The surface covered by this nanobody was mostly helical, a strip of alanine, leucine and isoleucine side chains bordered by arginines, glutamates and a tyrosine. It belonged to an anti-anti-sigma factor from Propionibacteriales, or possibly one domain of it.

Target sequence: MRDVEVVDRGSHEIVVFLRGDIDDAMEHDLRAALREIALLEEINDLDRVVVDARDVTTMGRAGLCFLLNLERYGEGRFEVDLSALSRPALRALERSHWHHLPVEA

Starting nanobody: QVQLQESGGGLVQPGGSLRLSCAASGSITDIFLVGWYRQAPGKQREPVAISTHDGLAYYAEPVKGRFTISRDNAQNKVYLQMNSLKPEDTAVYYCWLEDLGTFERSWGQGTQVTVSS

The two are predicted to dock like this:
Amino acid sequence: MRDVEVVDRGSHEIVVFLRGDIDDAMEHDLRAALREIALLEEINDLDRVVVDARDVTTMGRAGLCFLLNLERYGEGRFEVDLSALSRPALRALERSHWHHLPVEA
Amino acid sequence: QVQLQESGGGLVQPGGSLRLSCAASGSITDIFLVGWYRQAPGKQREPVAISTHDGLAYYAEPVKGRFTISRDNAQNKVYLQMNSLKPEDTAVYYCWLEDLGTFERSWGQGTQVTVSS
Repeated sequence: MRDVEVVDRGSHEIVVFLRGDIDDAMEHDLRAALREIALLEEINDLDRVVVDARDVTTMGRAGLCFLLNLERYGEGRFEVDLSALSRPALRALERSHWHHLPVEA
Repeated sequence: QVQLQESGGGLVQPGGSLRLSCAASGSITDIFLVGWYRQAPGKQREPVAISTHDGLAYYAEPVKGRFTISRDNAQNKVYLQMNSLKPEDTAVYYCWLEDLGTFERSWGQGTQVTVSS
């Protein structure tokens, strides 16, 4: 099972749920999620985007690039809260030298 | 950088319709957000309708049900169909896009829409 879901909680906050195996097969869905977040920011001036990745079983390059792009888009716009990562997701971030990943448009 | 050119504005009676068009220059195959903003006299520019590449759309509350954003990807055009126009829709309408890969924003020069008897 693999899934990405964007949920608007109101009060200038959204939650992005990541579930299961977040690999390169999800690249299209992850790009769509980033576009949805950008639309919501444009219309609502978000304060915070929470990434809920507690149910992530693996985190591949596409997932890491999504998180990097979200952080970069959020600079000057909103805070990205990464406090809810599963152990596999957290280990993937640590191993990746995540601030050195290539940024793709 | 992308250049945008609007057309289709004009004078229309209340209850009438207009269709705005926006032509984008260059080869833009990966435009993440496109939309329409408007600015009425004495007010700040505000979003009217915004669409993602995959068809998700936002509409400002005053225009929901009356305005429709659409796109023609083959011709690099974005449209705003405006029905049941009201005097409070009077504004300069701007085509807008944002490339989420570079964070660059582009604006057209605007087209005047005037709704008056």

All structures and binding effects described here were predicted by computer, and none was measured in a laboratory. Numbering runs sequentially along each chain, without an antibody scheme.

At the start, the binder's CDR1 and CDR2 loops lay over target Arg35, Ala38 and Leu39, while CDR3 reached target Arg72, Tyr73 and Arg77. Binder Tyr37, Ile50, Trp96 and Arg105 surrounded target Glu42. Each variant was made from the best design so far, and only the binder was edited.

The first edit was Phe32 to Leu in CDR1, where the ring had rested against target Arg35. Predicted binding became much stronger, and the edit was kept. Leucine touched target Leu34, Ala38 and Tyr73 as well as Arg35, and hydrogen bonds appeared from the binder's Ile31 backbone to Arg35 and from its Glu98 to Tyr73. The smaller side chain probably settled further between the helices.

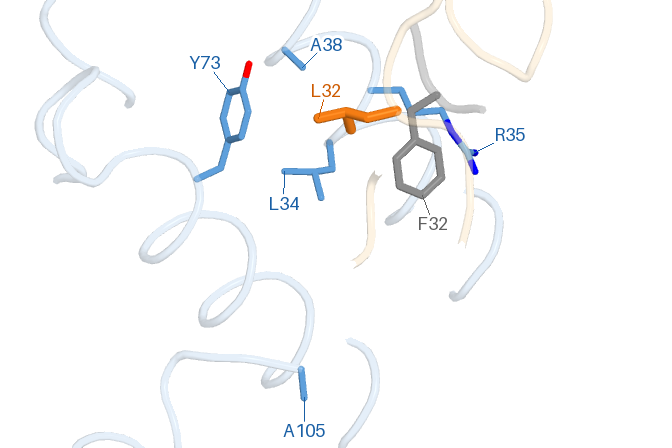
Phe32 to Leu, with the old side chain gray, the new one orange, and target Leu34, Arg35, Ala38 and Tyr73 blue. In every panel, a dashed line is a polar contact in that particular model; the text follows the consensus of the predictions, so the two can differ.

In CDR2, Asp54 to Ile replaced an acid lying against target Ala32. This variant was predicted to bind much more weakly and had no reliable placement. Removing negative charge near target Arg35 may have been costly in this version of the loop.

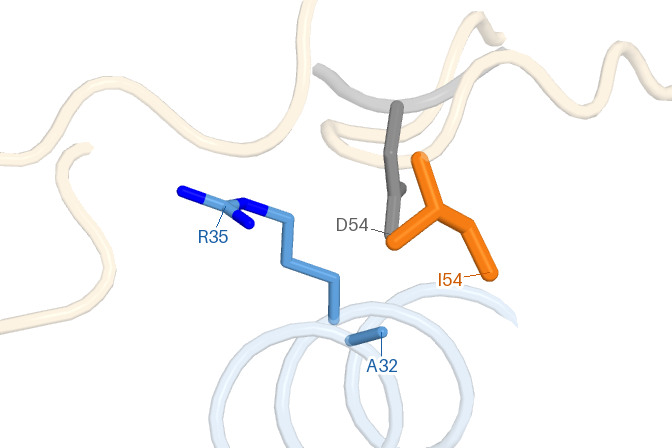
Asp54 to Ile, overlaid on the earlier pose beside target Ala32 and Arg35.

Leu33 to Ile reshaped a CDR1 contact with target Ala38 and Leu39. The result was much weaker predicted binding, with the complex left uncertain. Isoleucine branches closer to the backbone, so shape may have mattered more than hydrophobicity alone.

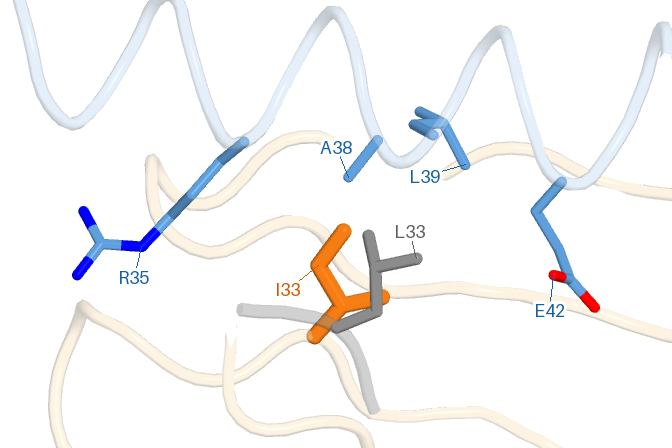
Leu33 to Ile on the earlier pose, with target Arg35, Ala38, Leu39 and Glu42.

Ile31 to Asp came together with Leu56 to Ile. The Ile31 backbone had hydrogen-bonded to target Arg35, and Leu56 had touched target Glu36 and Leu39. Predicted binding weakened sharply. Without a dependable structure, the loss could not be assigned to either edit.

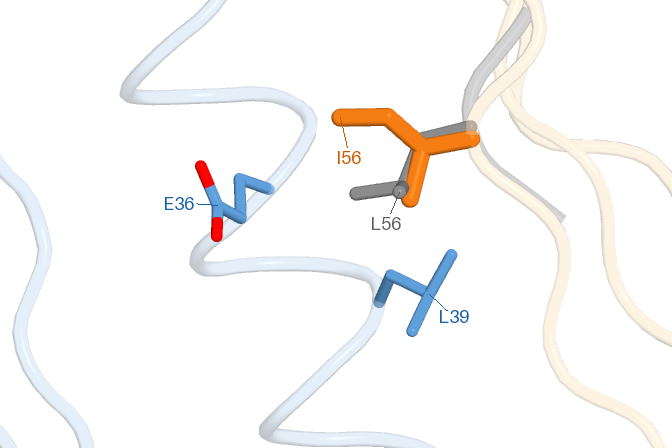
Leu56 to Ile beside target Glu36 and Leu39.

Leu32 to Tyr put a ring where leucine met target Leu34, Arg35, Ala38 and Tyr73. Modelled binding was far weaker, and no convincing arrangement emerged. Taken with the original phenylalanine, this suggested that the site accommodated aromatic bulk poorly.

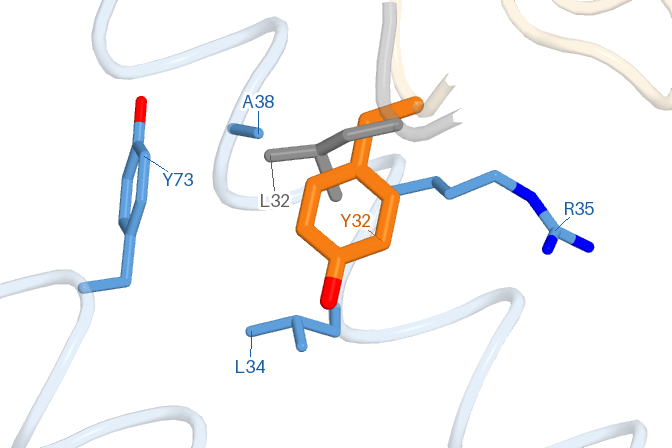
Leu32 to Tyr among target Leu34, Arg35, Ala38 and Tyr73.

The same contacts were at stake in Leu32 to Met, paired with Gly101 to Leu at a CDR3 position that grazed target Arg72. The pair gave much weaker predicted binding. Leu101 reached target Ala105, but Met32 made no lasting contact, and binder Thr52 left target Leu39. Losing the fit of Leu32 was a plausible cause, although the edits were not separated.

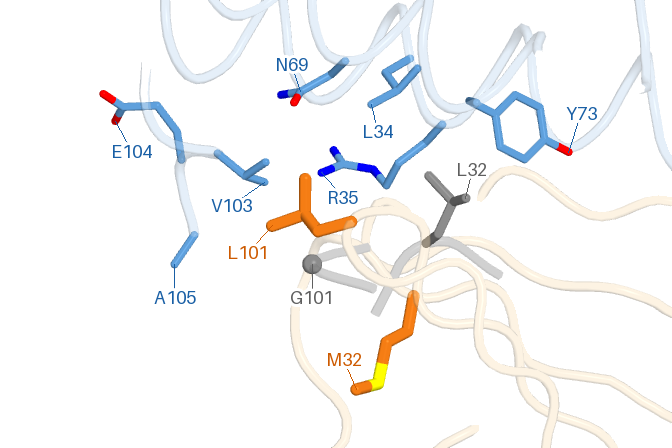
Leu32 to Met and Gly101 to Leu, with target Leu34, Arg35, Tyr73 and Ala105.

Arg105 to Tyr changed the CDR3 residue that formed a salt bridge with target Glu42. Binding was predicted to be far weaker, and the nanobody could not be placed reliably. A neutral ring presumably could not replace the charge pair.

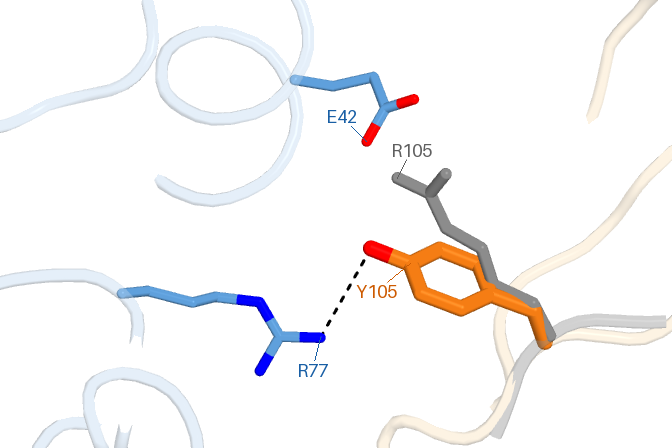
Arg105 to Tyr near target Glu42 and Arg77.

One variant combined Ile31 to Pro, Leu56 to Ser and Tyr58 to Asp. Ile31 had made its backbone bond to target Arg35, while Leu56 and Tyr58 between them covered target Glu36, Leu39 and Ile43. Much weaker predicted binding followed, with no trustworthy pose. Small polar residues would cover that hydrophobic patch poorly, and proline constrains the backbone, so any of the edits could have contributed.

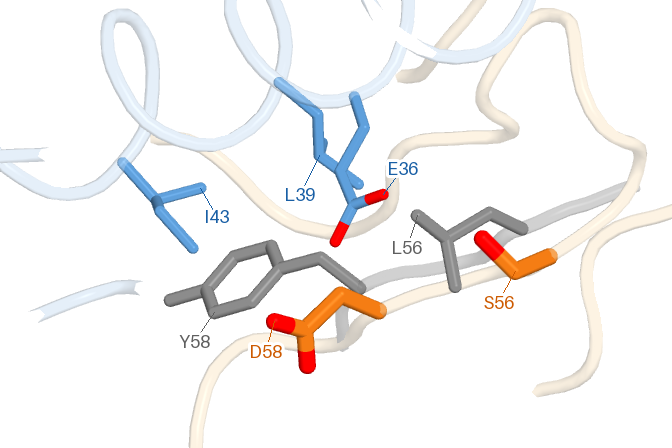
Tyr58 to Asp and Leu56 to Ser on the earlier pose, with target Glu36, Leu39 and Ile43.

Arg105 to Trp set a larger ring in place of the salt bridge to target Glu42. Predicted binding was much weaker and the docking uncertain. As with tyrosine, aromatic surface apparently did not compensate for the missing charge.

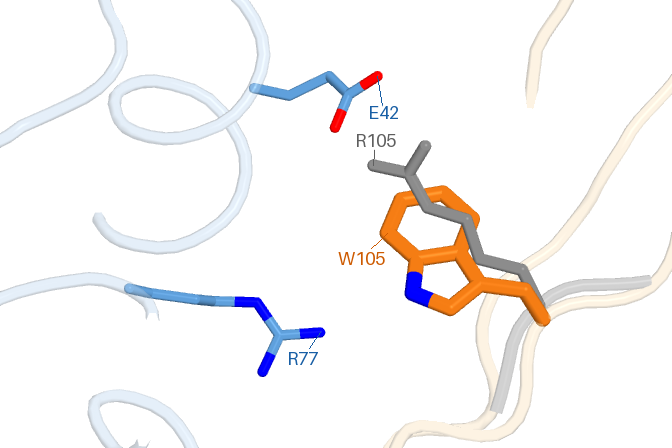
Arg105 to Trp, superimposed on the earlier pose near target Glu42 and Arg77.

Asp54 to Pro, Leu100 to His and Gly101 to Asn were made together. Asp54 had touched target Ala32, Leu100 had brushed target Arg31 and Arg35, and Gly101 had skimmed target Arg72. Computed binding came out far weaker, without a settled complex. Such light contacts did not explain the loss, though altered loop shapes might have.

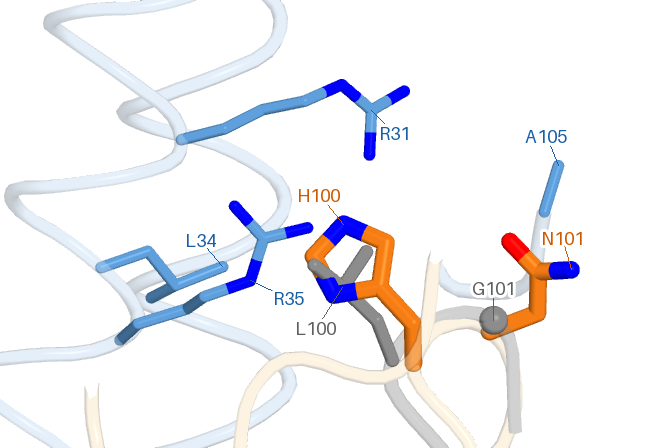
Leu100 to His and Gly101 to Asn on the earlier pose, with target Arg31, Leu34, Arg35 and Ala105.

Asp30 to Gln and His53 to Glu moved an acid from CDR1 to CDR2. Asp30 had formed salt bridges with target Arg31 and Arg35, and His53 had leaned on Arg35. Predicted binding was stronger, and both edits were carried forward. Glu53 made a salt bridge with Arg35, while Gln30 hydrogen-bonded to that arginine and to the backbone of target Ala105. Position 53 may have been a better place for the charge, but neither edit was tested alone.

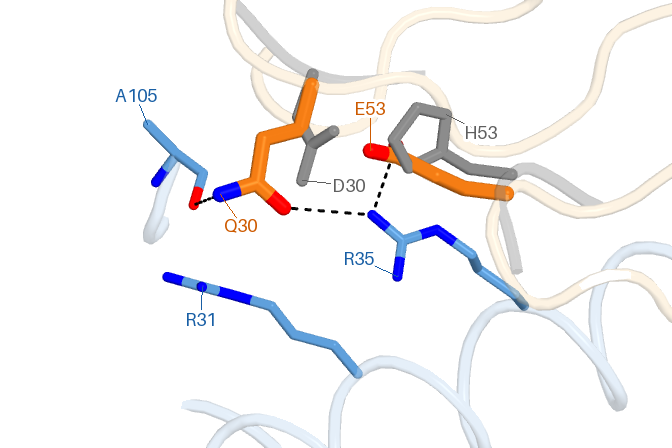
Asp30 to Gln and His53 to Glu, with target Arg31, Arg35 and Ala105.

Phe103 to Ser changed a CDR3 ring lying across target Asn69, Arg72 and Tyr73. It left predicted binding much weaker. Ser103 made a backbone hydrogen bond with target Arg77 and binder Leu100 found new packing, but binder Gln30 and Leu32 lost contacts with target Arg35. The ring's broad cover of the helix was probably worth more than those gains.

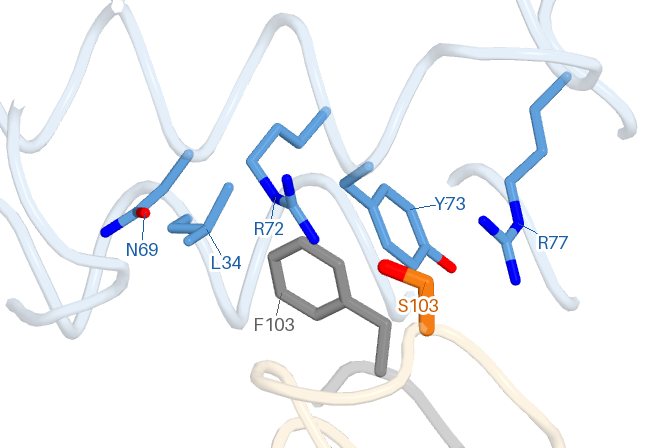
Phe103 to Ser, with target Asn69, Arg72, Tyr73 and Arg77.

With Leu100 to Ser, which shortened a side chain resting on target Arg31, predicted binding was weaker. Serine only grazed target Glu104, and the hydrogen bonds from binder Gln30 and Ile31 to target Arg35 disappeared. Leucine's bulk may have helped to seat the neighbouring loop.

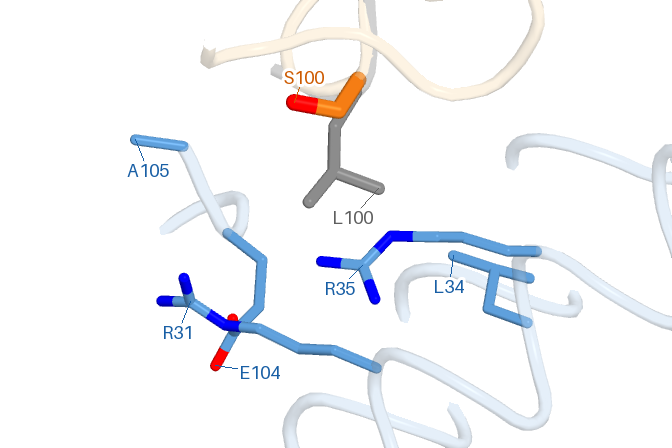
Leu100 to Ser near target Arg31, Arg35 and Glu104.

Glu98 to Tyr replaced a CDR3 acid that hydrogen-bonded to target Tyr73 and paired with target Arg77, close to the like charge of target Glu42. This strengthened predicted binding and was retained. Tyr98 lay against Tyr73, and binder Glu53 gained a salt bridge with target Arg31, although CDR1 lost its hydrogen bonds to target Arg35. Relief of repulsion, along with aromatic packing, probably outweighed the lost polar contacts.

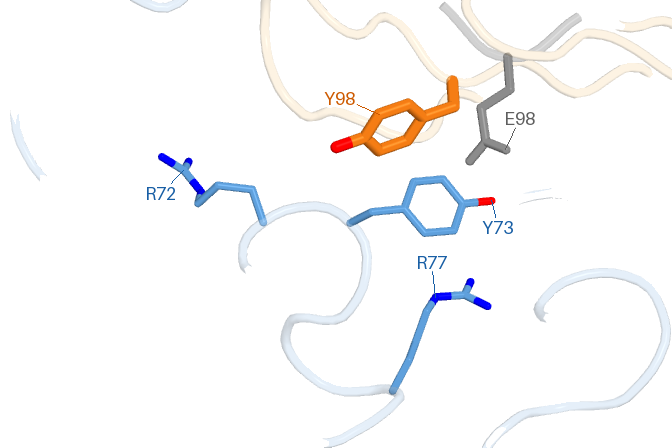
Glu98 to Tyr beside target Arg72, Tyr73 and Arg77.

Leu100 to Lys altered a residue that by then touched target Arg31, Leu34 and Asn69. The prediction was for much weaker binding, with no well-defined pose. A positive charge probably sat badly between an arginine and a leucine, and the serine result also pointed to a nonpolar preference.

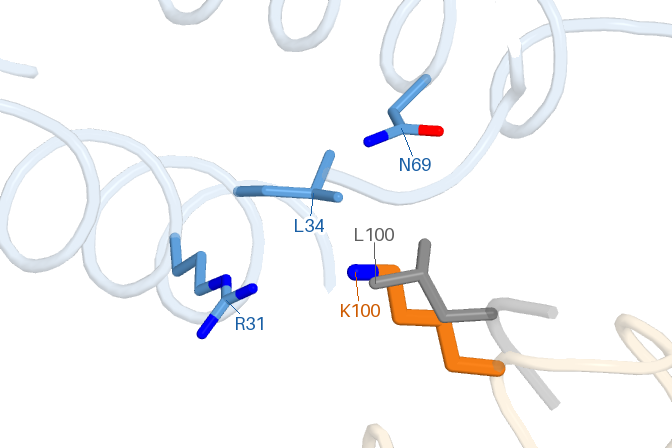
Leu100 to Lys among target Arg31, Leu34 and Asn69.

Arg105 to Pro came next. Besides pairing with target Glu42, the arginine now hydrogen-bonded to the backbone of target Tyr73 and lay against that residue and target Arg77. Modelled binding weakened greatly. Proline held no persistent contact, and binder Glu53 lost its bridge to target Arg31. The loss of arginine's interactions was the likely cause, perhaps compounded by backbone strain.

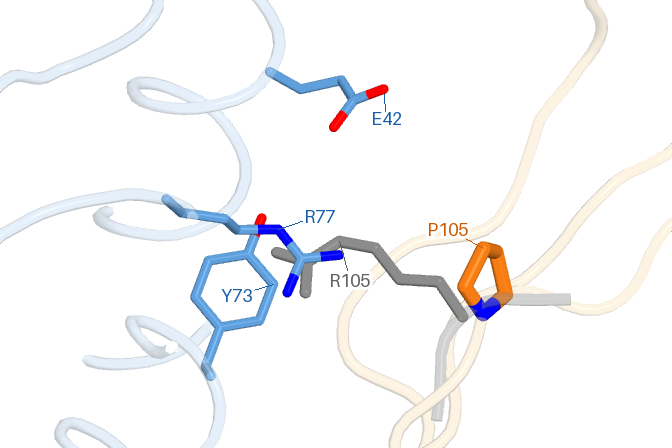
Arg105 to Pro, with target Glu42, Tyr73 and Arg77.

Gln30 to Asp, Glu53 to Asp and Asp54 to Ile were then combined. Gln30 had scarcely reached target Arg31, Glu53 had paired with target Arg31 and Arg35, and Asp54 with Arg35. Predicted binding grew stronger, making this the best design so far. Asp30 formed a salt bridge with Arg31, Asp53 bridged both arginines, and Ile54 lay along Arg35. Ile54 had fared badly on its own when position 53 was histidine, so an adjacent acid may have made it acceptable. No single edit could be credited.

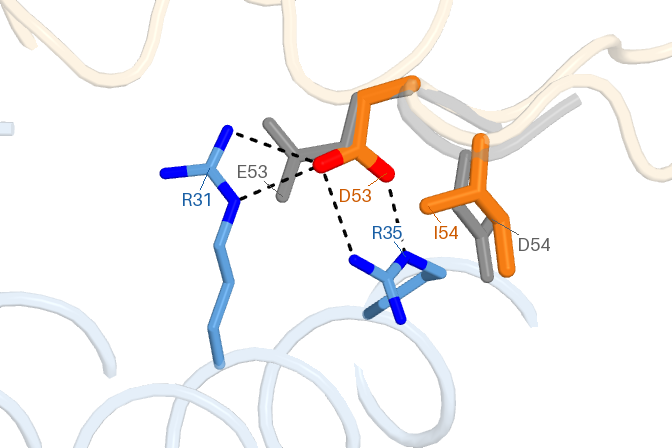
Glu53 to Asp and Asp54 to Ile beside target Arg31 and Arg35.

Another variant carried Leu32 to Tyr, Tyr98 to Leu and Phe103 to Ile. On the target, Leu32 had contacted Leu34 and Arg35, Tyr98 had met Tyr73, and Phe103 had covered Leu68, Asn69 and Arg72. Together the edits made predicted binding far weaker. Leu98 still touched Tyr73 and Ile103 met Arg72 and Tyr73, but Tyr32 found no stable partner. Its earlier result made Tyr32 a suspect, without clearing the others.

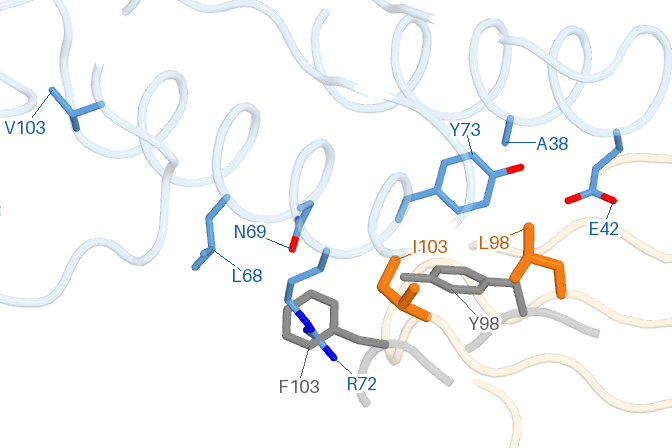
Phe103 to Ile and Tyr98 to Leu, with target Leu68, Asn69, Arg72 and Tyr73.

Asp30 to Asn and Arg105 to Glu changed the salt-bridge partners of target Arg31 and Glu42, respectively. Predicted binding was much weaker. Asn30 only brushed Arg31, and Glu105 paired with target Arg77 in place of Glu42. That new bridge apparently could not make up for those lost, though each edit's share was unknown.

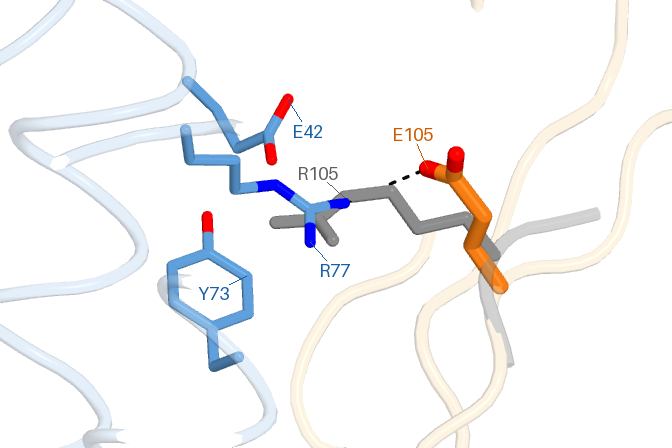
Arg105 to Glu near target Glu42, Tyr73 and Arg77.

The best design overall carried Phe32 to Leu, His53 to Asp, Asp54 to Ile and Glu98 to Tyr, with position 30 back at its original aspartate. Its predicted binding was much stronger than at the start, and its interface was modelled with confidence.

Final nanobody: QVQLQESGGGLVQPGGSLRLSCAASGSITDILLVGWYRQAPGKQREPVAISTDIGLAYYAEPVKGRFTISRDNAQNKVYLQMNSLKPEDTAVYYCWLYDLGTFERSWGQGTQVTVSS

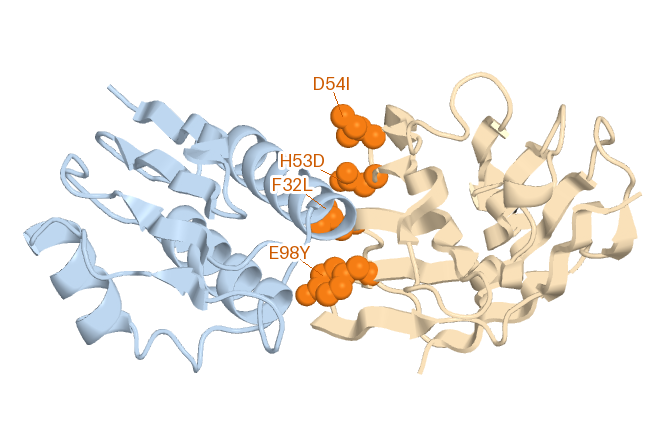
The whole final complex, with the target pale blue, the binder pale orange and side chains that differ from the start as orange spheres.

Against this target, the predictions favored acids facing Arg31 and Arg35, supplied by binder Asp30 and Asp53, with Ile54 accepted in that setting. At target Glu42 they favored binder Arg105, accompanied by a hydrogen bond from Tyr37 and a neutral Tyr98 that packed against target Tyr73. Between these charged sites they preferred well-fitted nonpolar side chains: leucine at binder positions 32, 33 and 100, and Phe103 across target Leu68, Asn69 and Arg72. Binder Ile50, Tyr58 and Trp96 completed the cover of target Leu39, Glu42 and Ile43, though none was tested alone. On this evidence, the things to avoid in the binder were a ring at 32, isoleucine at 33, an acid at 98, serine or lysine at 100, serine at 103, and giving up the arginine at 105.